The starting design was a 94-residue helical minibinder, modelled against a HEAT repeat domain-containing protein from Micromonospora.

Starting design: DTPEDELEELEKELEEIEKEFAEIKADDDDDDDDIDEIEDELFELFEELLELAKYVFKRADKKGGKGGDSKDNKLIHKIILLIINNMKLINKFQ

Target: MRRHDPQAKEDGFHLLLPHAADHIDELIAEFAHERHDHGLRCWLLELIGEARSPQALPVLTEQLHSGDESLRSGAAKGLEQLDIKQARQELWKARASGLID

Folding the sequences together gives this model.
Amino acid sequence: MRRHDPQAKEDGFHLLLPHAADHIDELIAEFAHERHDHGLRCWLLELIGEARSPQALPVLTEQLHSGDESLRSGAAKGLEQLDIKQARQELWKARASGLID
Amino acid sequence: DTPEDELEELEKELEEIEKEFAEIKADDDDDDDDIDEIEDELFELFEELLELAKYVFKRADKKGGKGGDSKDNKLIHKIILLIINNMKLINKFQ
């Protein structure tokens, strides 16, 4: 019996990661539709950020202002990974206002 | 069997597991062995889904990029959705 299997979630993450940019619209839509499972929202947001797709800029910027620290942290990481001018500007603003470290 | 047929089977199995889980939650007479059995089935299904996904993604990559093939797009979309739904149900067994 397996009560927890972090390997299964990690296996799913690594399977989808090389294809995340090609399916970024679907991942963003699933993140927007999931409203109850906090862990799944964090998992999706991390995958979205790892895709390094400019299409993720709006959702990552939005989650920088989340009331949830885990979502804010994931969004900040995603914006750092994206590393385009507008993402760097949003990170600077958030750090200057004390929203993130 | 084709990947489309295999995915349809996995989708039906997940739906059956969701129904069994809902029935157990609605019926306080069920015991821990029933819950453990469902959890085992769910993880086995997840592993099968990941193996199918690996095959389908590899096939799609070999087609040389962006095609107008809506059948492949629909298949990949279903796979992504099923992986996510399977994980959502797995998370309920914390």

Every structure and effect described here was computed rather than measured.

The binder lay on a mostly helical surface of the target. From its second helix, Phe43 and Phe46 covered target Ala8, while Leu50, Ala53, Lys54 and Phe57 gathered around target Leu15. From its third helix, Ile76 and Ile80 met target His23, and Ile83, Ile84 and Met87 reached target Leu16, Leu44 and Trp43, respectively. Binder His77, Lys88 and Asn91 added polar links to target Glu26, Glu34 and Asp37. Each design below was made from, and compared with, the best one so far, called the reference.

## Design 1: positions 43, 53 and 88

Phe43Leu, Ala53Val and Lys88Arg together lowered predicted affinity. Leu43 met target Met1 and His4 in place of Asp5 and Ala8, Val53 stayed on target Leu15, and Arg88 added a salt bridge to target Glu30. The lost aromatic packing may have been the cost, as may a new approach of binder Glu39 to the like-charged target Asp5. The starting design remained the reference.

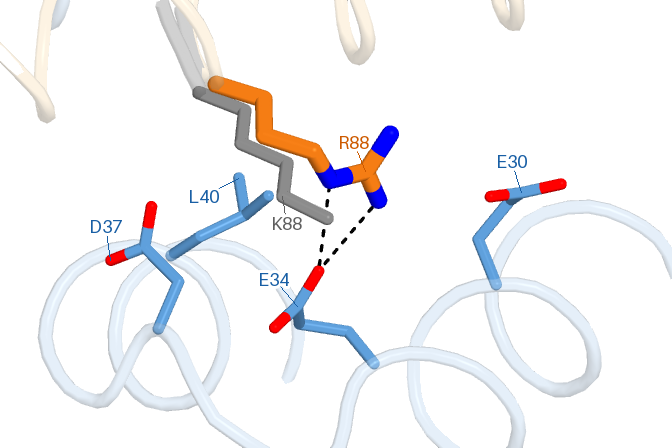
Lys88Arg beside target Glu30, Glu34, Asp37 and Leu40, with the old side chain gray, the new one orange and target residues blue. Dashes in these pictures mark polar contacts in a single prediction; the text counts only contacts that most of the models share.

## Design 2: positions 46 and 80

Phe46Leu with Ile80Lys was strongly disfavored by the calculation. The original side chains had rested on target Ala8 and His23, but the altered binder could not be placed reliably. A charge at a nonpolar contact is a plausible cause, though the two replacements were not separated.

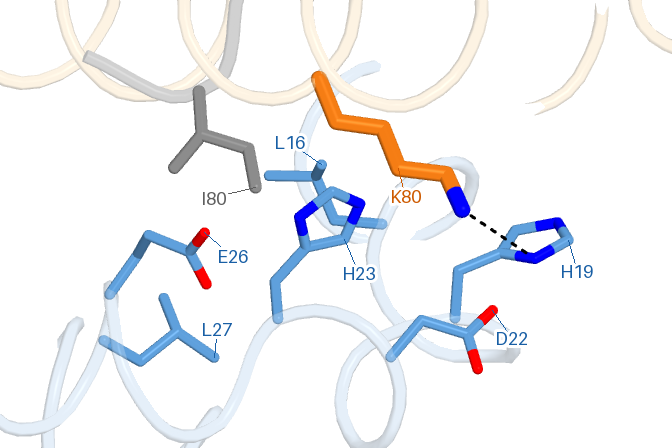
Ile80Lys with target Leu16, His23, Glu26 and Leu27 nearby.

## Design 3: position 94

Gln94Ser left predicted binding essentially unchanged and was not kept. The glutamine had no consistent partner, and the serine only grazed target Arg2 and Asp5, so little seemed at stake.

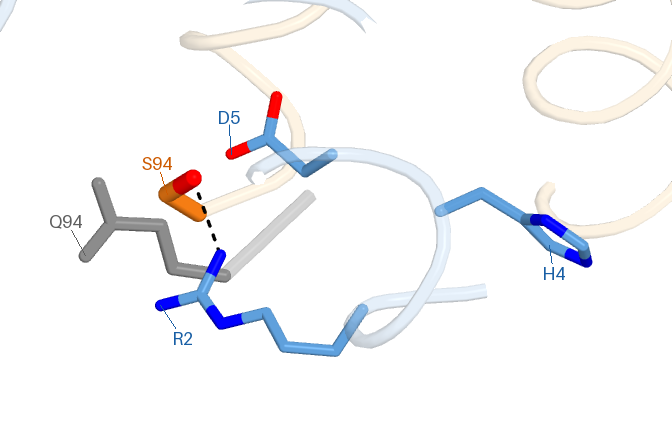
Gln94Ser near target Arg2, His4 and Asp5.

## Design 4: position 91

Asn91Lys was predicted to diminish binding. Asparagine had hydrogen-bonded to both Lys9 and Asp37 of the target. Lysine formed a salt bridge with that aspartate but brought its positive charge close to target Lys9, and binder Phe43 lost contact with target Asp5. A neutral amide, able to donate and accept hydrogen bonds, probably suits this pair of opposite charges better.

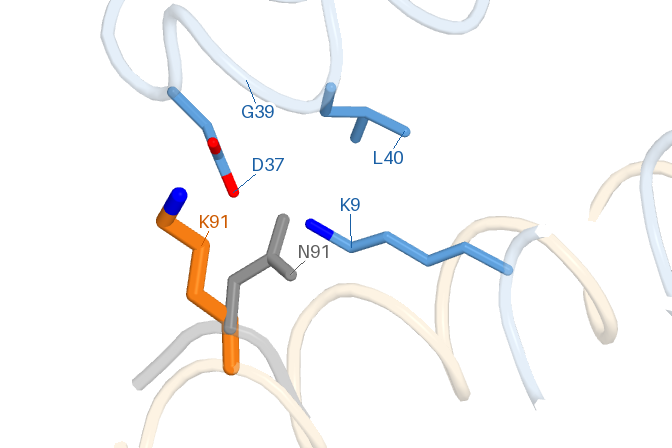
Asn91Lys among target Lys9, Asp37 and Leu40.

## Design 5: positions 50, 57 and 81

With Leu50Tyr, Phe57Tyr and Leu81Tyr, predicted affinity was far lower. Leu50 had fitted against target Asp11, Gly12 and Leu15, Phe57 against target Leu15, Leu16 and His19, and Leu81 against target Glu30. No dependable arrangement emerged for the new complex, so crowding or burial of hydroxyl groups can only be suspected.

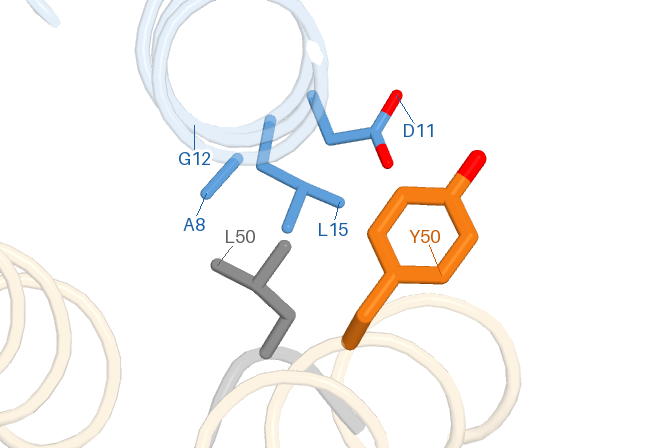
Leu50Tyr facing target Ala8, Asp11, Gly12 and Leu15.

## Design 6: positions 36 and 46

Asp36Thr and Phe46Leu reduced predicted binding. Binder position 36 gave up only a faint contact with target Met1, and Leu46 still sat on target Ala8, so the contacts offered no clear explanation. Both designs containing Phe46Leu fared poorly, hinting that the ring mattered, but neither tested it alone.

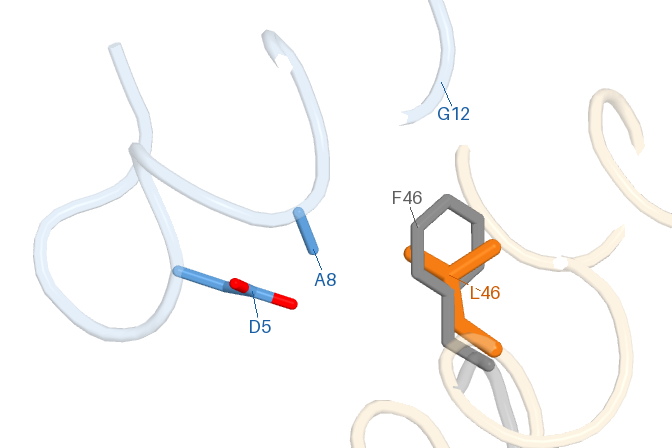
Phe46Leu beside target Asp5, Ala8 and Gly12.

## Design 7: positions 40, 80 and 91

The calculation heavily disfavored the combination of Asp40Tyr, Ile80Gln and Asn91Ile, and gave no trustworthy placement. Binder Asp40 had only skimmed target Met1 and Arg2. The likelier causes were a polar side chain where Ile80 had met target His23, and one unable to repeat Asn91's hydrogen bonds to target Lys9 and Asp37.

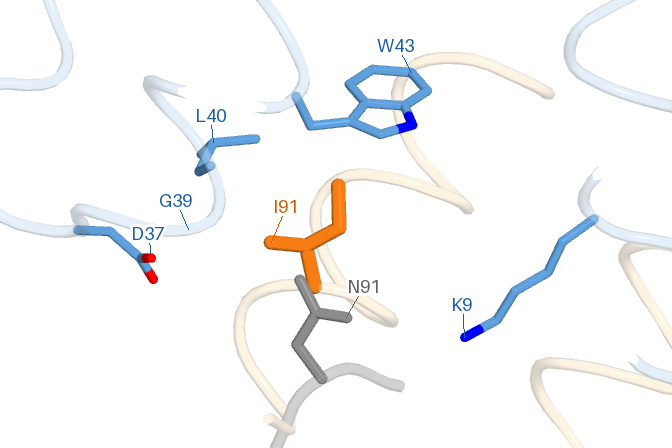
Asn91Ile near target Lys9, Asp37, Leu40 and Trp43.

## Design 8: position 88

Lys88Arg alone was predicted to boost binding, and this design became the reference. Arginine preserved the lysine's salt bridge to target Glu34 and its packing against target Leu40, while adding a bridge to target Glu30. Its broad guanidinium group apparently spanned the two carboxylates as a lysine amine had not. The loss in design 1 therefore probably came from Phe43Leu, Ala53Val or both.

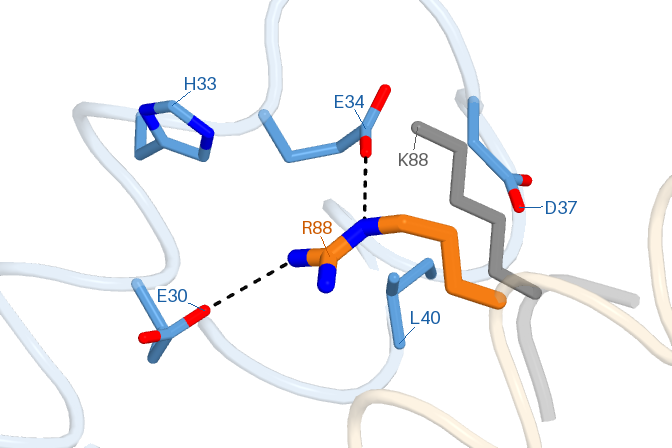
Lys88Arg with target Glu30, His33, Glu34, Asp37 and Leu40.

## Design 9: positions 44, 81 and 84

Predicted binding was greatly reduced by Glu44Asp, Leu81Ile and Ile84Asp, and the binder's position became uncertain. Binder Glu44 had lacked a regular partner, Leu81 had touched target Glu30, and Ile84 had nestled against target Glu30, Leu40 and Leu44. Ile84Asp is the chief suspect, since it would put a negative charge beside two leucines and an acid.

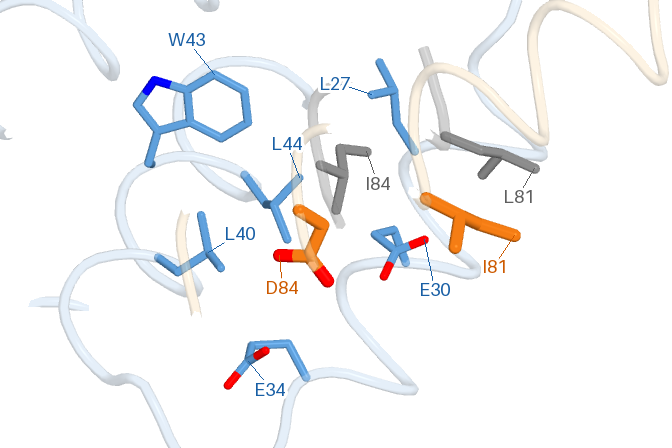
Ile84Asp and Leu81Ile opposite target Leu27, Glu30, Leu40 and Leu44.

## Design 10: positions 50 and 80

Leu50Met with Ile80Val gave lower predicted affinity. Both positions kept their target partners, Asp11, Gly12 and Leu15 for the first and His23 for the second. Binder Lys54 left target Leu15, while binder Asp36 gained a salt bridge to target Arg3. Flexible methionine or smaller valine may have fitted less snugly.

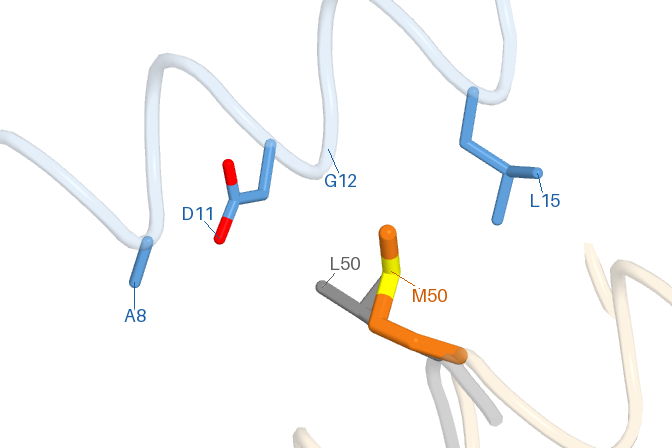
Leu50Met against target Ala8, Asp11, Gly12 and Leu15.

## Design 11: positions 47 and 77

Glu47Tyr and His77Arg improved predicted binding, and both joined Arg88 in the reference. Glu47 had only brushed target Arg3, and in the starting design had lain near the like-charged target Asp11. Tyr47 instead packed against target Ala8 and Asp11 and hydrogen-bonded to the latter. Arg77 exchanged the histidine's hydrogen bond to target Glu26 for salt bridges to target Asp25 and Glu26, although binder Ala53 loosened from target Leu15. Either replacement could have supplied the gain by better matching the acidic surface.

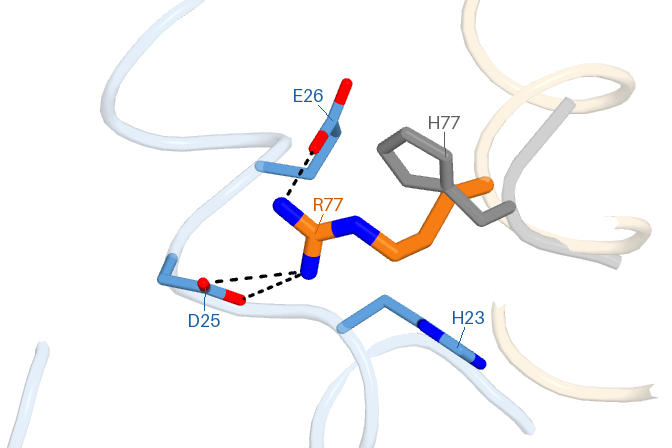
His77Arg next to target His23, Asp25 and Glu26.

## Design 12: positions 43, 70 and 94

After Phe43Tyr, Ser70Pro and Gln94Asn, predicted affinity was about the same, and the reference stood. Tyr43 added contact with target His4, and binder position 70 stayed out of the interface. Asn94 lacked the hydrogen bond to target Asp5 that Gln94 made in this reference, and binder Arg77 lost its bridge to target Asp25. Gains and losses may have cancelled.

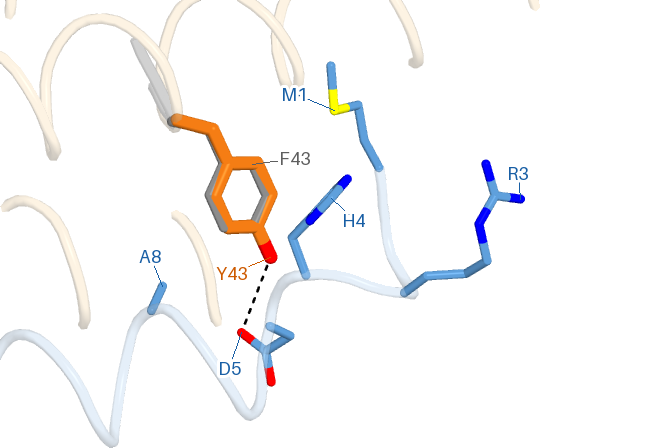
Phe43Tyr near target Met1, Arg3, His4, Asp5 and Ala8.

## Design 13: positions 43, 78 and 90

Phe43Tyr, Lys78Arg and Ile90Met were favored by the calculation, and all were carried forward. Tyr43 retained the ring's packing on target Asp5 and Ala8, reached target His4, and this time hydrogen-bonded to that aspartate. Binder position 78 had no lasting target contact before or after, and Met90 lightly touched target Asp5 and Ala8, where isoleucine had grazed only the former. The hydrogen bond is an appealing explanation, but Phe43Tyr was never tested alone and design 12 had shown no net gain.

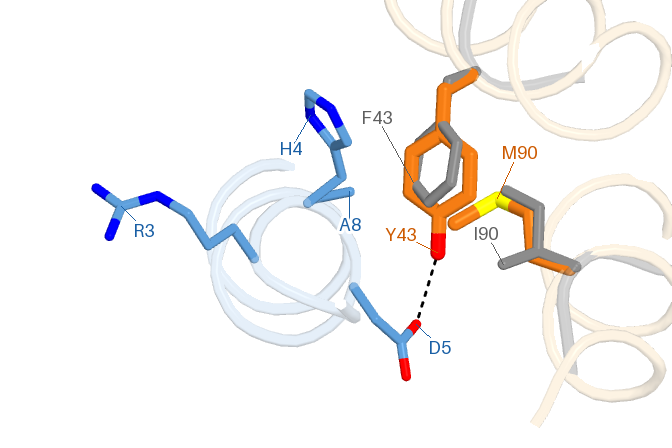
Phe43Tyr and Ile90Met with target Arg3, His4, Asp5 and Ala8.

## Design 14: positions 15 and 32

Glu15Arg and Asp32Gln made no appreciable difference to predicted binding and were dropped. Neither binder position engaged the target in either form, suggesting that removing negative charge away from the interface offered little.

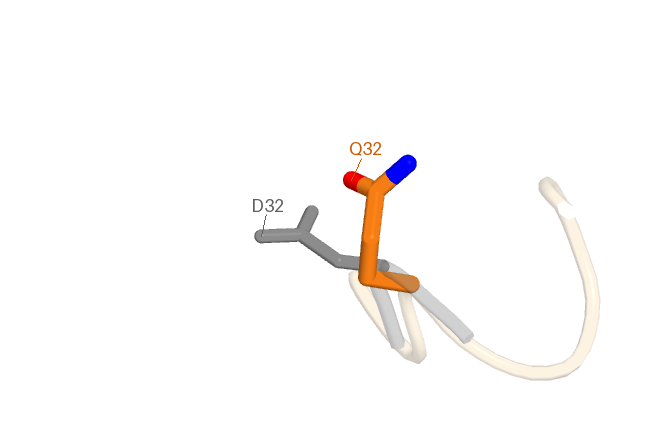
Asp32Gln, with no target residue near enough to be shown.

## Design 15: position 90

Met90Lys lowered predicted affinity. Like methionine, lysine made only glancing contact with target Asp5 and Ala8. Elsewhere, binder Tyr47 lost a hydrogen bond to the backbone of target Ala8, while binder Phe46 gained contact with target Gly12. The charge may have disturbed the neighboring fit, though its own contacts did not explain the loss.

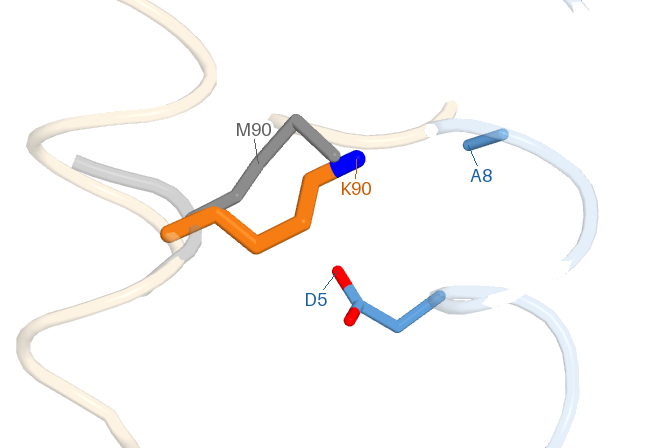
Met90Lys beside target Asp5 and Ala8.

## Design 16: positions 50 and 53

Leu50Thr with Ala53Asp was predicted to diminish binding sharply. The binder shifted: Thr50 met target His19 instead of Asp11, Gly12 and Leu15, and Asp53 lost the alanine's light touch on that leucine. Binder Tyr43 and Phe46 slid from target Ala8 toward target Leu15, and Tyr47 lost its bond to the target backbone. The more polar pair probably could not hold this nonpolar patch in register.

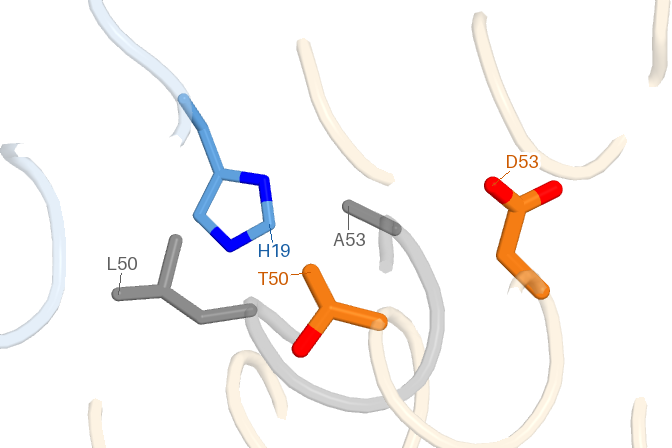
Leu50Thr and Ala53Asp near target His19, with the old binder overlaid on the new pose.

## The overall best and what the predictions favor

Design 13 was the best overall, with far higher predicted affinity than the start and a confidently modelled interface. It carried Phe43Tyr, Glu47Tyr, His77Arg, Lys78Arg, Lys88Arg and Ile90Met.

Final design: DTPEDELEELEKELEEIEKEFAEIKADDDDDDDDIDEIEDELYELFYELLELAKYVFKRADKKGGKGGDSKDNKLIRRIILLIINNMRLMNKFQ

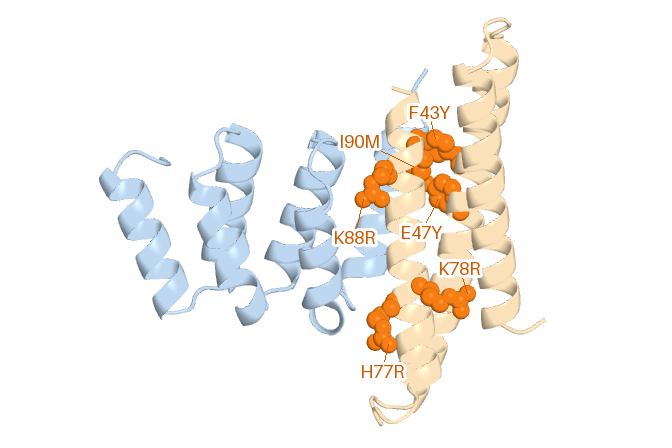
The whole final complex, with the target pale blue, the binder pale orange and side chains that differ from the start as orange spheres.

The predictions favor a nonpolar core bordered by well-matched polar groups. On the binder's second helix, that means aromatic rings at 43, 46 and 47 around target Ala8, with tyrosines bonding to target Asp5 and Asp11, and Leu50 and Phe57 on target Leu15. On the third, it means Ile80 on target His23 and Ile84 on target Leu40 and Leu44, supported by Ile76, Ile83 and Met87, which were never varied. At the border they favor arginine at 88 for target Glu30 and Glu34, arginine at 77 for target Glu26, and neutral asparagine at 91 between target Lys9 and Asp37.

They argue against lysine at binder positions 90 and 91. Less certainly, because the replacements came in groups, they also disfavor leucine at 43 or 46, reshaping Leu50 or Ile80, and polar or charged side chains at 50, 53, 80 or 84.